Interviewer: A phenylalanine on one of the target's helices is ringed by the nanobody's CDR3 loop. The target is a helix-turn-helix DNA binding domain protein from Caudoviricetes, with this sequence: MTKKAKSIQAERDTSTSKLQQKTLRNAYRHGMTWDDDEVSLLVNGIQKDQTTFEMAMALGRSYYSVQGARAHVRFAMDHINVIRKAAK

The starting nanobody, numbered sequentially rather than by an antibody scheme, is: QVQLQESGGGLVQTGGSLRLSCKASGRTFGITQTAWSRQAPGKQREFVASIFKKSGITYYSGSVKGRFTVSRDNAKETVYLQMNDLKPEDSAVYYCAAVVRYGGYSDDDSDLYWGRGTQVTVSS

In silico complex, binder last:
Amino acid sequence: MTKKAKSIQAERDTSTSKLQQKTLRNAYRHGMTWDDDEVSLLVNGIQKDQTTFEMAMALGRSYYSVQGARAHVRFAMDHINVIRKAAK
Amino acid sequence: QVQLQESGGGLVQTGGSLRLSCKASGRTFGITQTAWSRQAPGKQREFVASIFKKSGITYYSGSVKGRFTVSRDNAKETVYLQMNDLKPEDSAVYYCAAVVRYGGYSDDDSDLYWGRGTQVTVSS
């Protein structure tokens, strides 16, 4: 097992691309539905200045998956009053 | 510049218990969280559990929730994984990983360190 197809396409080595690759080694399952405990962890992490990478490692999810989820949570928090009113 | 060393693995019967340790040494003040993962032969690595150093918040994969407990002893710079009600499917090499951030607030300041792993074998 020595075949390491080193994809050196060097996609310009962006820091987020490297963070994604690091978290893929530990990703539990891509595409899994987010449960309430995970959402609570995201909310707490945003409030405690935890980084996306820290949360990805803590949840066993990829960096990009957590980055997207954080954006959705932040959007909801920023618009909670409008959302509550519209839902009536 | 953080070294992690797992210990506590071994052979145990179905239904038994083990406690794994992940001792950190070096410049440990930058550790922000520790995660446990495991890998069985022929399978993909699987997240098991995690704990944030400062807040103590924990998270568990569904396959171990209710049976495993992660905890931290700050004085010893050691994270534990208490594994109860062990099953043959829990057999794997268990790894700990630490996320380290020195003073920054961005992901670019984060480093990741892995231990060498410790073998857990659960017999029927």

How do they meet?

Designer: That residue is the target's Phe53. Further along its helix, Glu54, Met57 and Ala58 meet the binder's CDR loops, while the binder's framework covers the target's Tyr28. Every structure here, and every verdict on whether binding rises, falls or holds, is computed rather than measured.

Interviewer: Substitutions are all in the binder, and each candidate is built on and compared with the running best. What about p.Ser50Arg + p.Arg101Lys?

Designer: It comes out far behind in the prediction, with no reliable placement on the target. In CDR2, Ser50 hydrogen-bonds to the backbone of the target's Ala58, where arginine may not fit. In CDR3, Arg101 forms a salt bridge with the target's Glu54; lysine keeps the charge but has less reach.

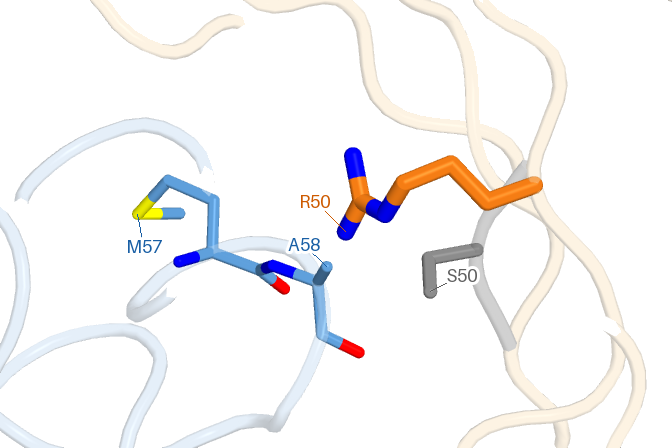
Substitution p.Ser50Arg near Met57 and Ala58, with the old side chain gray, the new one orange and target residues blue. Each close-up shows one of several predicted models, with close polar atoms joined by dashes; the description keeps to bonds found in a majority of the models.

Interviewer: And p.Arg101Met + p.Asp107Glu + p.Ser110Gly?

Designer: This candidate falls far behind, and its pose is uncertain. Methionine cannot keep the salt bridge, and glycine removes a side chain touching the target's Phe53. The binder's Asp107 hydrogen-bonds to the target's Thr51 and Tyr63 and the backbone of Thr52 and Phe53, an arrangement that one extra carbon could upset.

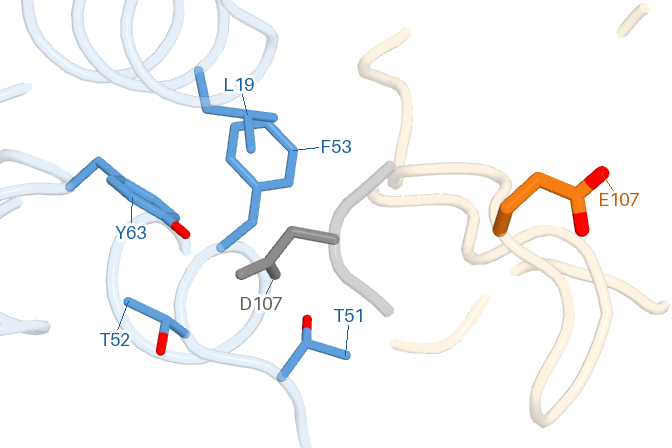
Substitution p.Asp107Glu overlaid on the earlier pose, with the target's Leu19, Thr51, Thr52, Phe53 and Tyr63.

Interviewer: What happens with p.Gln33Glu + p.Ile57Ala?

Designer: The prediction puts it far behind, without a dependable complex. Gln33, in CDR1, hydrogen-bonds to the backbone of the target's Glu54 and touches Met57; glutamate would bring negative charge to that acidic and greasy spot. Alanine also shortens the binder's Ile57, which lies against the target's Leu41 and Asn44.

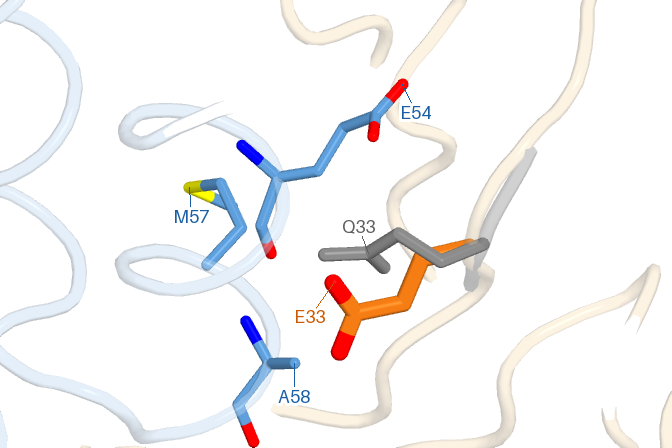
Substitution p.Gln33Glu on the earlier pose, beside the target's Glu54, Met57 and Ala58.

Interviewer: How does p.Ser50Val + p.Phe52Tyr + p.Ser110Phe fare?

Designer: Far behind, with no trustworthy pose. Valine lacks Ser50's hydroxyl, and position 110 gains considerable bulk. The binder's Phe52 sits among the target's Leu41, Gln50, Glu54, Met55 and Ala58, where an added hydroxyl might lack a partner. Their effects cannot be separated.

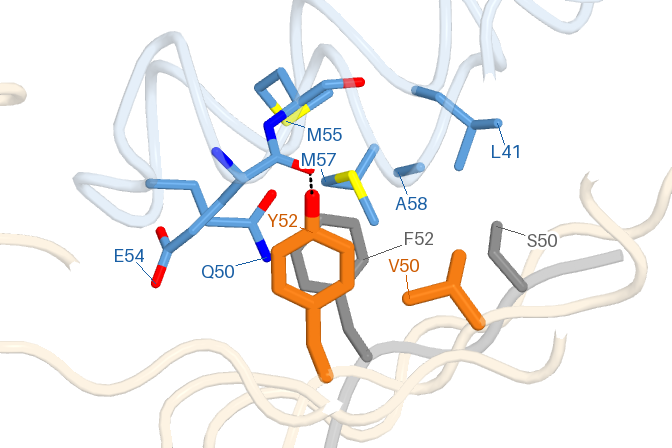
Substitutions p.Phe52Tyr and p.Ser50Val with the target's Leu41, Gln50, Glu54, Met55 and Ala58.

Interviewer: Take p.Lys54Ser + p.Ser55Asp, in CDR2.

Designer: That comes out ahead in the prediction and becomes the running best. Ser55 merely rests against the target's Lys48, whereas Asp55 forms a salt bridge with it and hydrogen-bonds to the target's Asn44. Charge pairing is a plausible reason. The binder's position 54 has no lasting contact either way, though removing its positive charge could contribute.

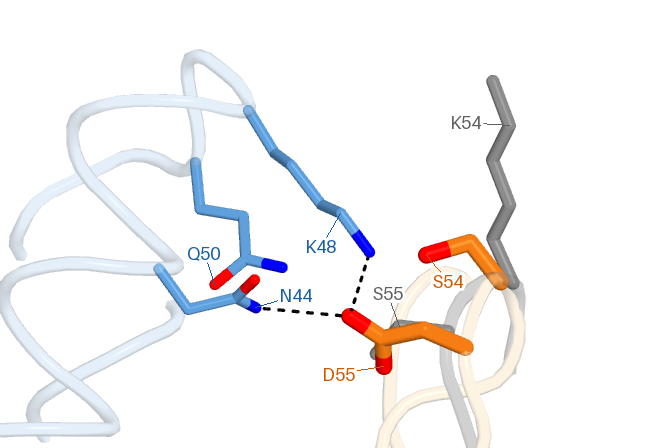
Substitutions p.Ser55Asp and p.Lys54Ser near the target's Asn44, Lys48 and Gln50.

Interviewer: With those carried forward, what of p.Gln33Asp + p.Leu112Phe?

Designer: It lands far behind, and no convincing pose emerges. Aspartate again places an acid near the target's Glu54. In CDR3, Leu112 nestles against the target's Phe53 and Met57; phenylalanine is also hydrophobic, but its rigid ring may suit that space poorly.

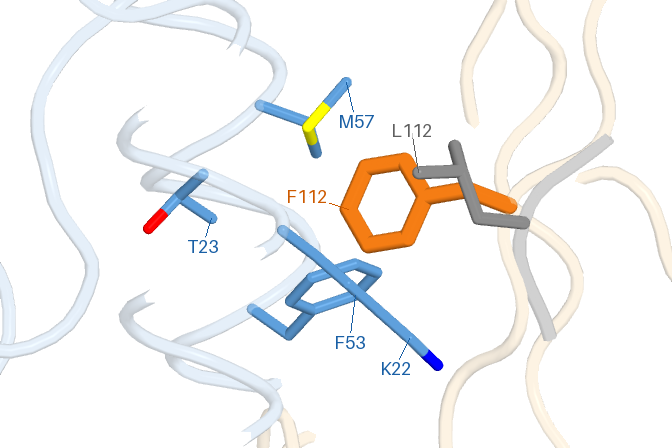
Substitution p.Leu112Phe superimposed on the earlier pose, with the target's Lys22, Phe53 and Met57.

Interviewer: Next is p.Phe29Ser + p.Phe52Trp + p.Ser110Asp.

Designer: The prediction places it ahead, so all three substitutions join the running best. Trp52 keeps contact with the target's Gln50, Glu54 and Ala58 but loses Leu41. Position 110 loses its touch on Phe53, and position 29 has no stable contact before or after. Elsewhere, the binder's Gln33 and Arg101 gain hydrogen bonds to the backbone of the target's Ala58 and Asp49, respectively, while Asp108 loses its bond to the target's Ser15. The interface may settle differently, but the contacts single out no cause.

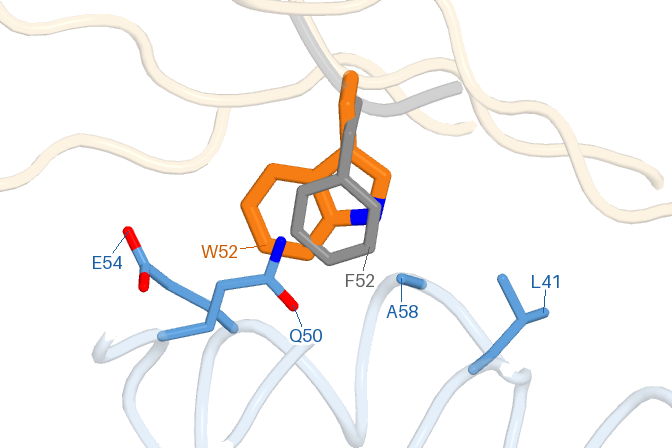
Substitution p.Phe52Trp among the target's Leu41, Gln50, Glu54 and Ala58.

Interviewer: What about p.Val99Phe + p.Asp109Ala + p.Leu112Phe, all in CDR3?

Designer: It comes out far behind, with its placement unresolved. The binder's Val99 and Leu112 both touch the target's Phe53 and Met57, so two new rings could crowd one patch. Alanine also gives up Asp109's salt bridge with the target's Lys18.

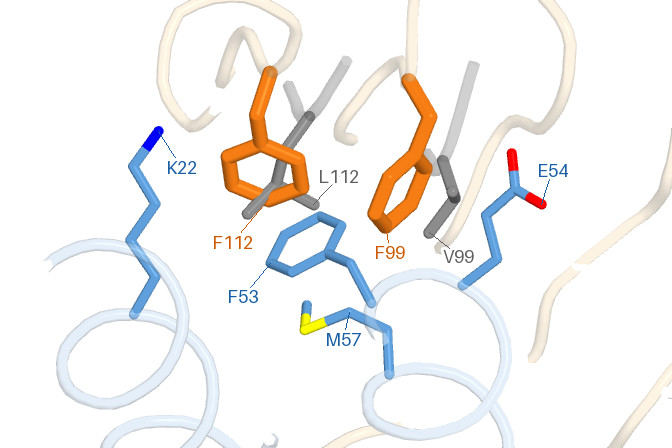
Substitutions p.Leu112Phe and p.Val99Phe beside the target's Lys22, Phe53, Glu54 and Met57.

Interviewer: And p.Trp52Arg + p.Asp108Glu + p.Asp109Glu?

Designer: Far behind in the prediction, lacking a credible pose. Arginine replaces Trp52's broad aromatic face with a flexible, charged chain, perhaps unwelcome near the target's Lys48. The glutamates preserve charge but lengthen Asp108, which only grazes the target's Lys22, and Asp109, which pairs with Lys18.

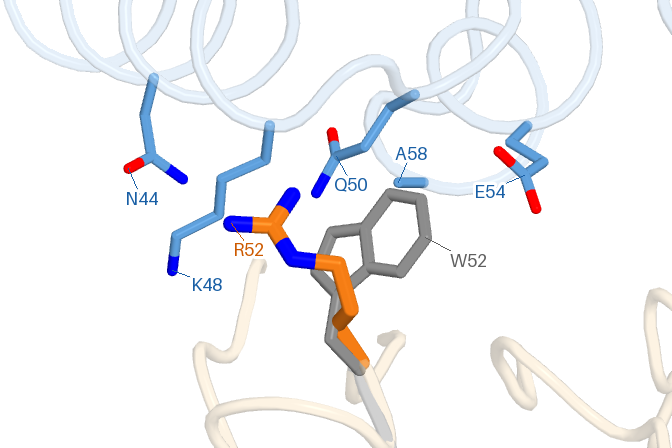
Substitution p.Trp52Arg laid onto the earlier pose, with the target's Lys48, Gln50, Glu54 and Ala58.

Interviewer: Where does p.Val99Ser + p.Arg101Tyr stand?

Designer: It ends up far behind, and the complex is poorly defined. Serine offers less hydrophobic surface to the target's Phe53 and Met57. Tyrosine cannot reproduce Arg101's salt bridge with Glu54. Lysine, methionine and tyrosine at 101 all appear in trailing candidates, which suggests arginine matters, although none is tested alone.

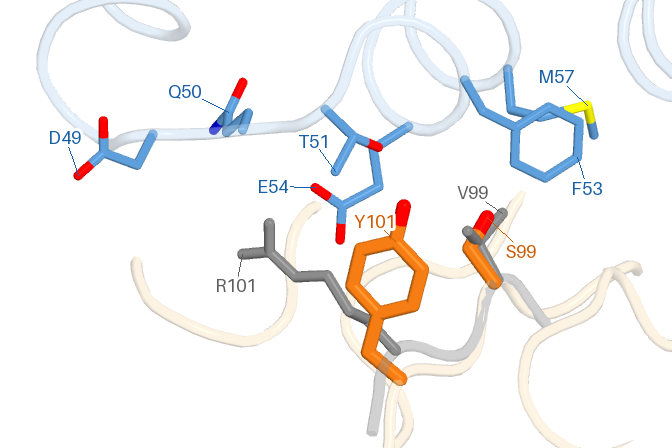
Substitutions p.Arg101Tyr and p.Val99Ser on the earlier pose, near the target's Asp49, Thr51, Phe53, Glu54 and Met57.

Interviewer: How about p.Ile57Tyr + p.Asp111Phe?

Designer: This one comes out far behind, though it does yield a pose. The binder's Tyr57 leans on the target's Leu41, which isoleucine only brushes. Phe111 keeps contact with the target's Phe53 and adds Ala10 and Leu19, but forfeits Asp111's salt bridge with Lys22. The binder's Tyr59 trades Leu41 for Asp37, and Asp107 loses Leu19. The added hydrophobic contact apparently fails to repay those losses.

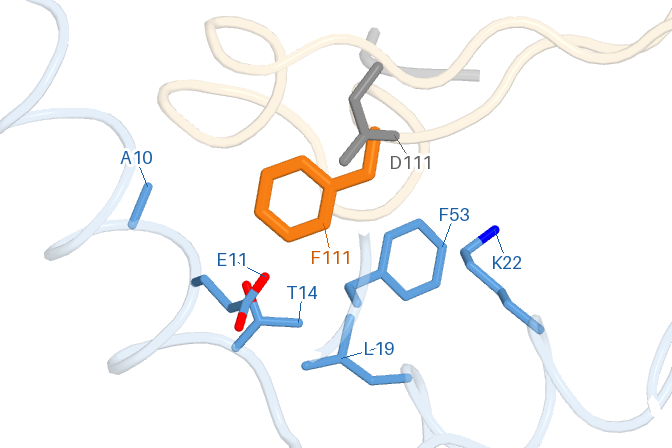
Substitution p.Asp111Phe with the target's Ala10, Leu19, Lys22 and Phe53.

Interviewer: What does p.Ser50Leu + p.Tyr59Phe do?

Designer: It drops far behind in the prediction, with no settled pose. Leucine adds bulk against the target's Ala58 and cannot make serine's hydrogen bond. Tyr59, in CDR2, lies against the target's Glu38, Leu41 and Leu59; phenylalanine keeps the ring but drops a hydroxyl that may suit this partly polar surface.

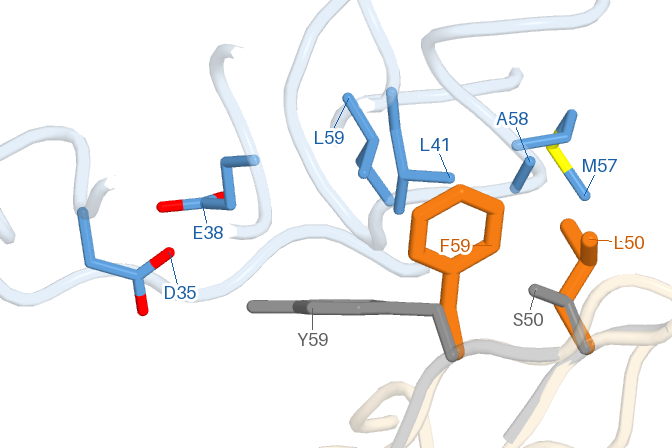
Substitutions p.Tyr59Phe and p.Ser50Leu overlaid on the earlier pose, with the target's Glu38, Leu41, Ala58 and Leu59.

Interviewer: Consider p.Gln33Leu + p.Ala97Tyr.

Designer: It comes out ahead, and both substitutions enter the running best. Leu33 gives up glutamine's hydrogen bonds to the target backbone but stays against Met57 and Ala58, nonpolar neighbours that should suit it. At the base of CDR3, Ala97 hardly reaches the target's Met57; Tyr97 lies against it and hydrogen-bonds to its backbone and to the target's Asn26. The binder's Asp108 also regains its bond to Ser15. Fuller coverage of Met57 may explain the gain, with neither substitution isolated.

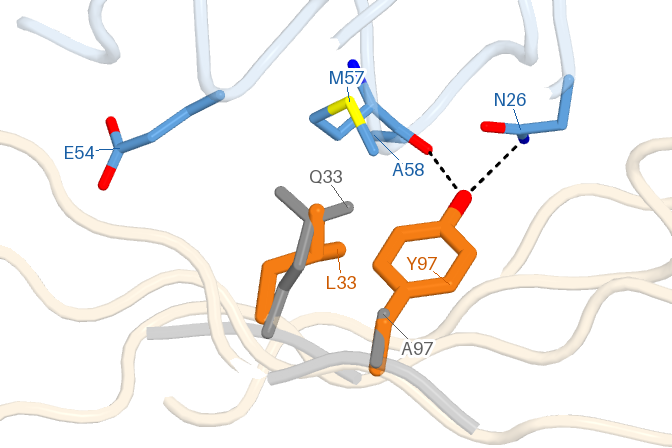
Substitutions p.Gln33Leu and p.Ala97Tyr around the target's Asn26, Glu54, Met57 and Ala58.

Interviewer: And p.Gly30Ser + p.Asp110Asn?

Designer: The prediction has it about level, so the running best stays. Position 30, in CDR1, has no persistent contact either way. In the running best, Asp110 now hydrogen-bonds to the target's Thr51 and touches Phe53, but sits near the like-charged Glu54. Asparagine keeps those contacts without the repulsion, while the binder's Asp107 loses its bond to Thr51. The effects may cancel.

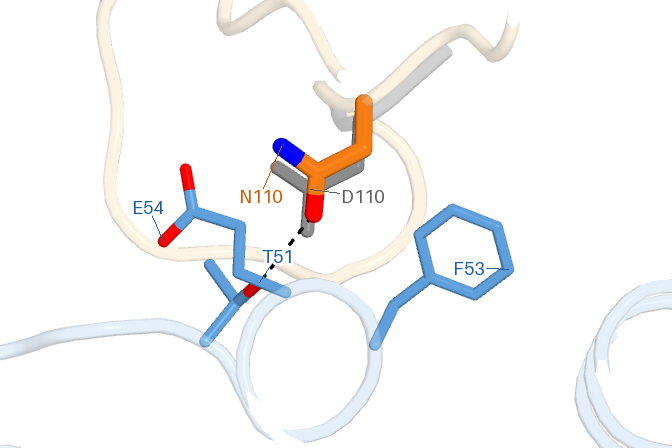
Substitution p.Asp110Asn beside the target's Thr51, Phe53 and Glu54.

Interviewer: What comes of p.Leu33Arg + p.Asp108His?

Designer: It falls far behind, with no reliable arrangement of the two chains. Arginine puts a long, charged side chain where leucine meets the target's Met57 and Ala58, so that spot may dislike charge of either sign. Histidine could also disrupt Asp108's hydrogen bond to the target's Ser15.

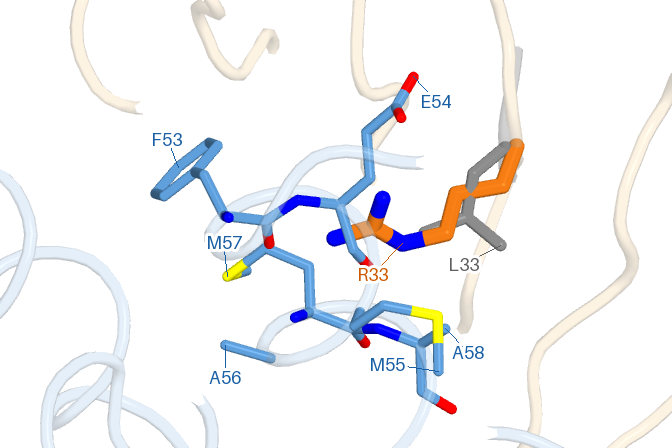
Substitution p.Leu33Arg on the earlier pose, near the target's Glu54, Met57 and Ala58.

Interviewer: How does p.Ser50Asp + p.Val99Thr compare?

Designer: It comes out far behind despite retaining a pose. Asp50 still touches the target's Ala58 but loses the backbone hydrogen bond. Thr99 keeps Phe53 and Met57 and adds Glu54, while the binder's Asp107 loses contact with Thr52. The cost may lie in placing a charge and a hydroxyl against nonpolar side chains.

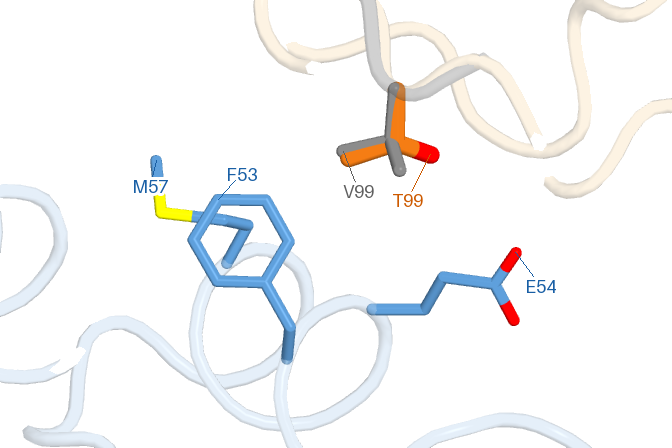
Substitution p.Val99Thr with the target's Phe53, Glu54 and Met57.

Interviewer: What about p.Tyr59Leu + p.Tyr97Trp?

Designer: The prediction leaves it far behind, its pose in doubt. Both binder tyrosines combine close contact with hydrogen bonding: Tyr59 now bonds to the target's Arg29, and Tyr97 to Asn26 and the Met57 backbone. Leucine has no polar group, and tryptophan is bulkier and lacks the hydroxyl.

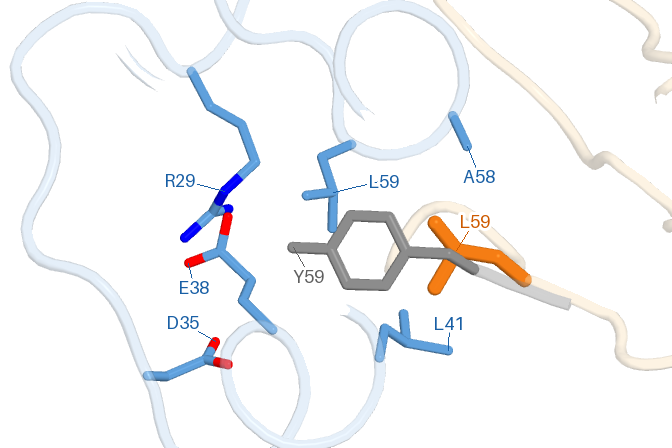
Substitution p.Tyr59Leu near the target's Arg29, Glu38, Leu41 and Leu59.

Interviewer: And p.Leu33Arg + p.Tyr59Thr?

Designer: Far behind, with no dependable placement. Arginine again brings charge to the target's Met57 and Ala58. Threonine has a hydroxyl, but is probably too short to reach Arg29 or cover Leu41 and Leu59 as tyrosine does.

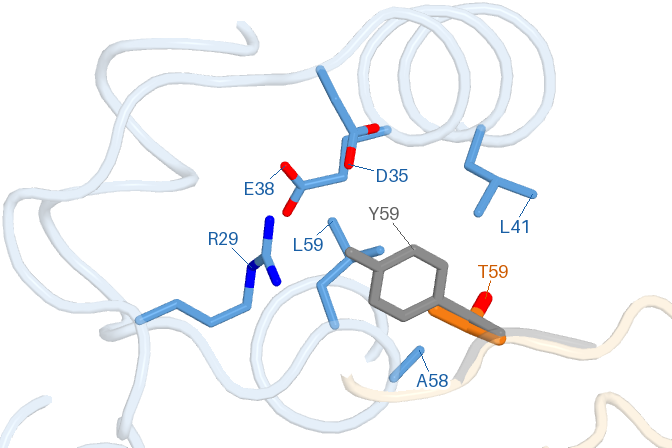
Substitution p.Tyr59Thr laid onto the earlier pose, with the target's Arg29, Glu38, Leu41 and Leu59.

Interviewer: What of p.Ser50Arg + p.Tyr97Leu?

Designer: It comes out far behind in the prediction, without a well-defined complex. Leucine cannot make Tyr97's hydrogen bonds, and arginine may crowd the target's Ala58. Every replacement for Ser50 is larger and appears in a trailing candidate, though always alongside other substitutions.

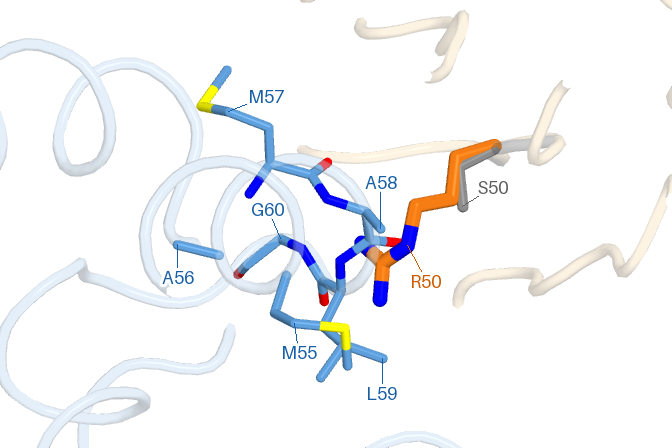
Substitution p.Ser50Arg overlaid on the earlier pose, beside the target's Met57, Ala58, Leu59 and Gly60.

Interviewer: Which design is best overall?

Designer: The one carrying p.Phe29Ser + p.Gln33Leu + p.Phe52Trp + p.Lys54Ser + p.Ser55Asp + p.Ala97Tyr + p.Ser110Asp. It comes out far ahead of the start in the prediction, with moderate confidence in its interface. Whether it really binds is unknown.

Its sequence is: QVQLQESGGGLVQTGGSLRLSCKASGRTSGITLTAWSRQAPGKQREFVASIWKSDGITYYSGSVKGRFTVSRDNAKETVYLQMNDLKPEDSAVYYCYAVVRYGGYSDDDDDLYWGRGTQVTVSS

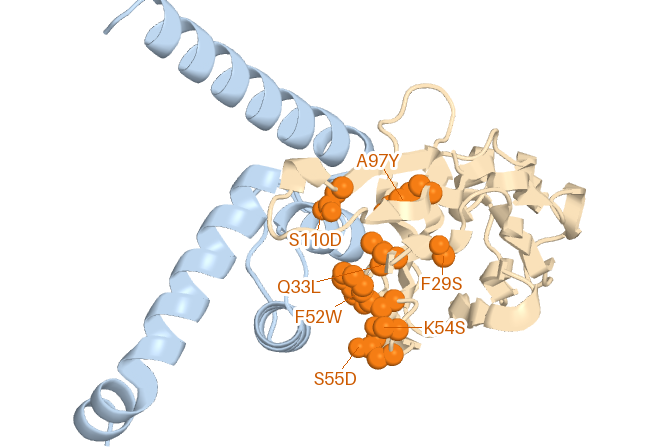
The whole final complex, with the target pale blue, the binder pale orange and side chains that differ from the start as orange spheres.

Interviewer: So what does this target want from a binder?

Designer: The predictions favor hydrophobic cover for the target's Phe53, Met57 and Ala58, supplied by the binder's Leu33, Val99 and Leu112, with Trp52 alongside and Phe47 over the target's Tyr28. They favor tyrosines at binder positions 59 and 97, where both ring and hydroxyl find partners, and a small hydrogen-bonding serine at 50.

Around that core, they favor matched polar groups on the binder: Arg101 opposite the target's Glu54, Asp55 opposite Lys48, Lys65 opposite Asp37, and Asp107 reaching the backbone of Thr52 and Phe53. Position 110 appears to accept aspartate or asparagine.

Since substitutions come in groups, these preferences are inferences. With that caution, the predictions argue against charge at binder position 33, anything larger at 50, polar groups at 99, rings at 99 or 112, and trading salt bridges for extra hydrophobic contact.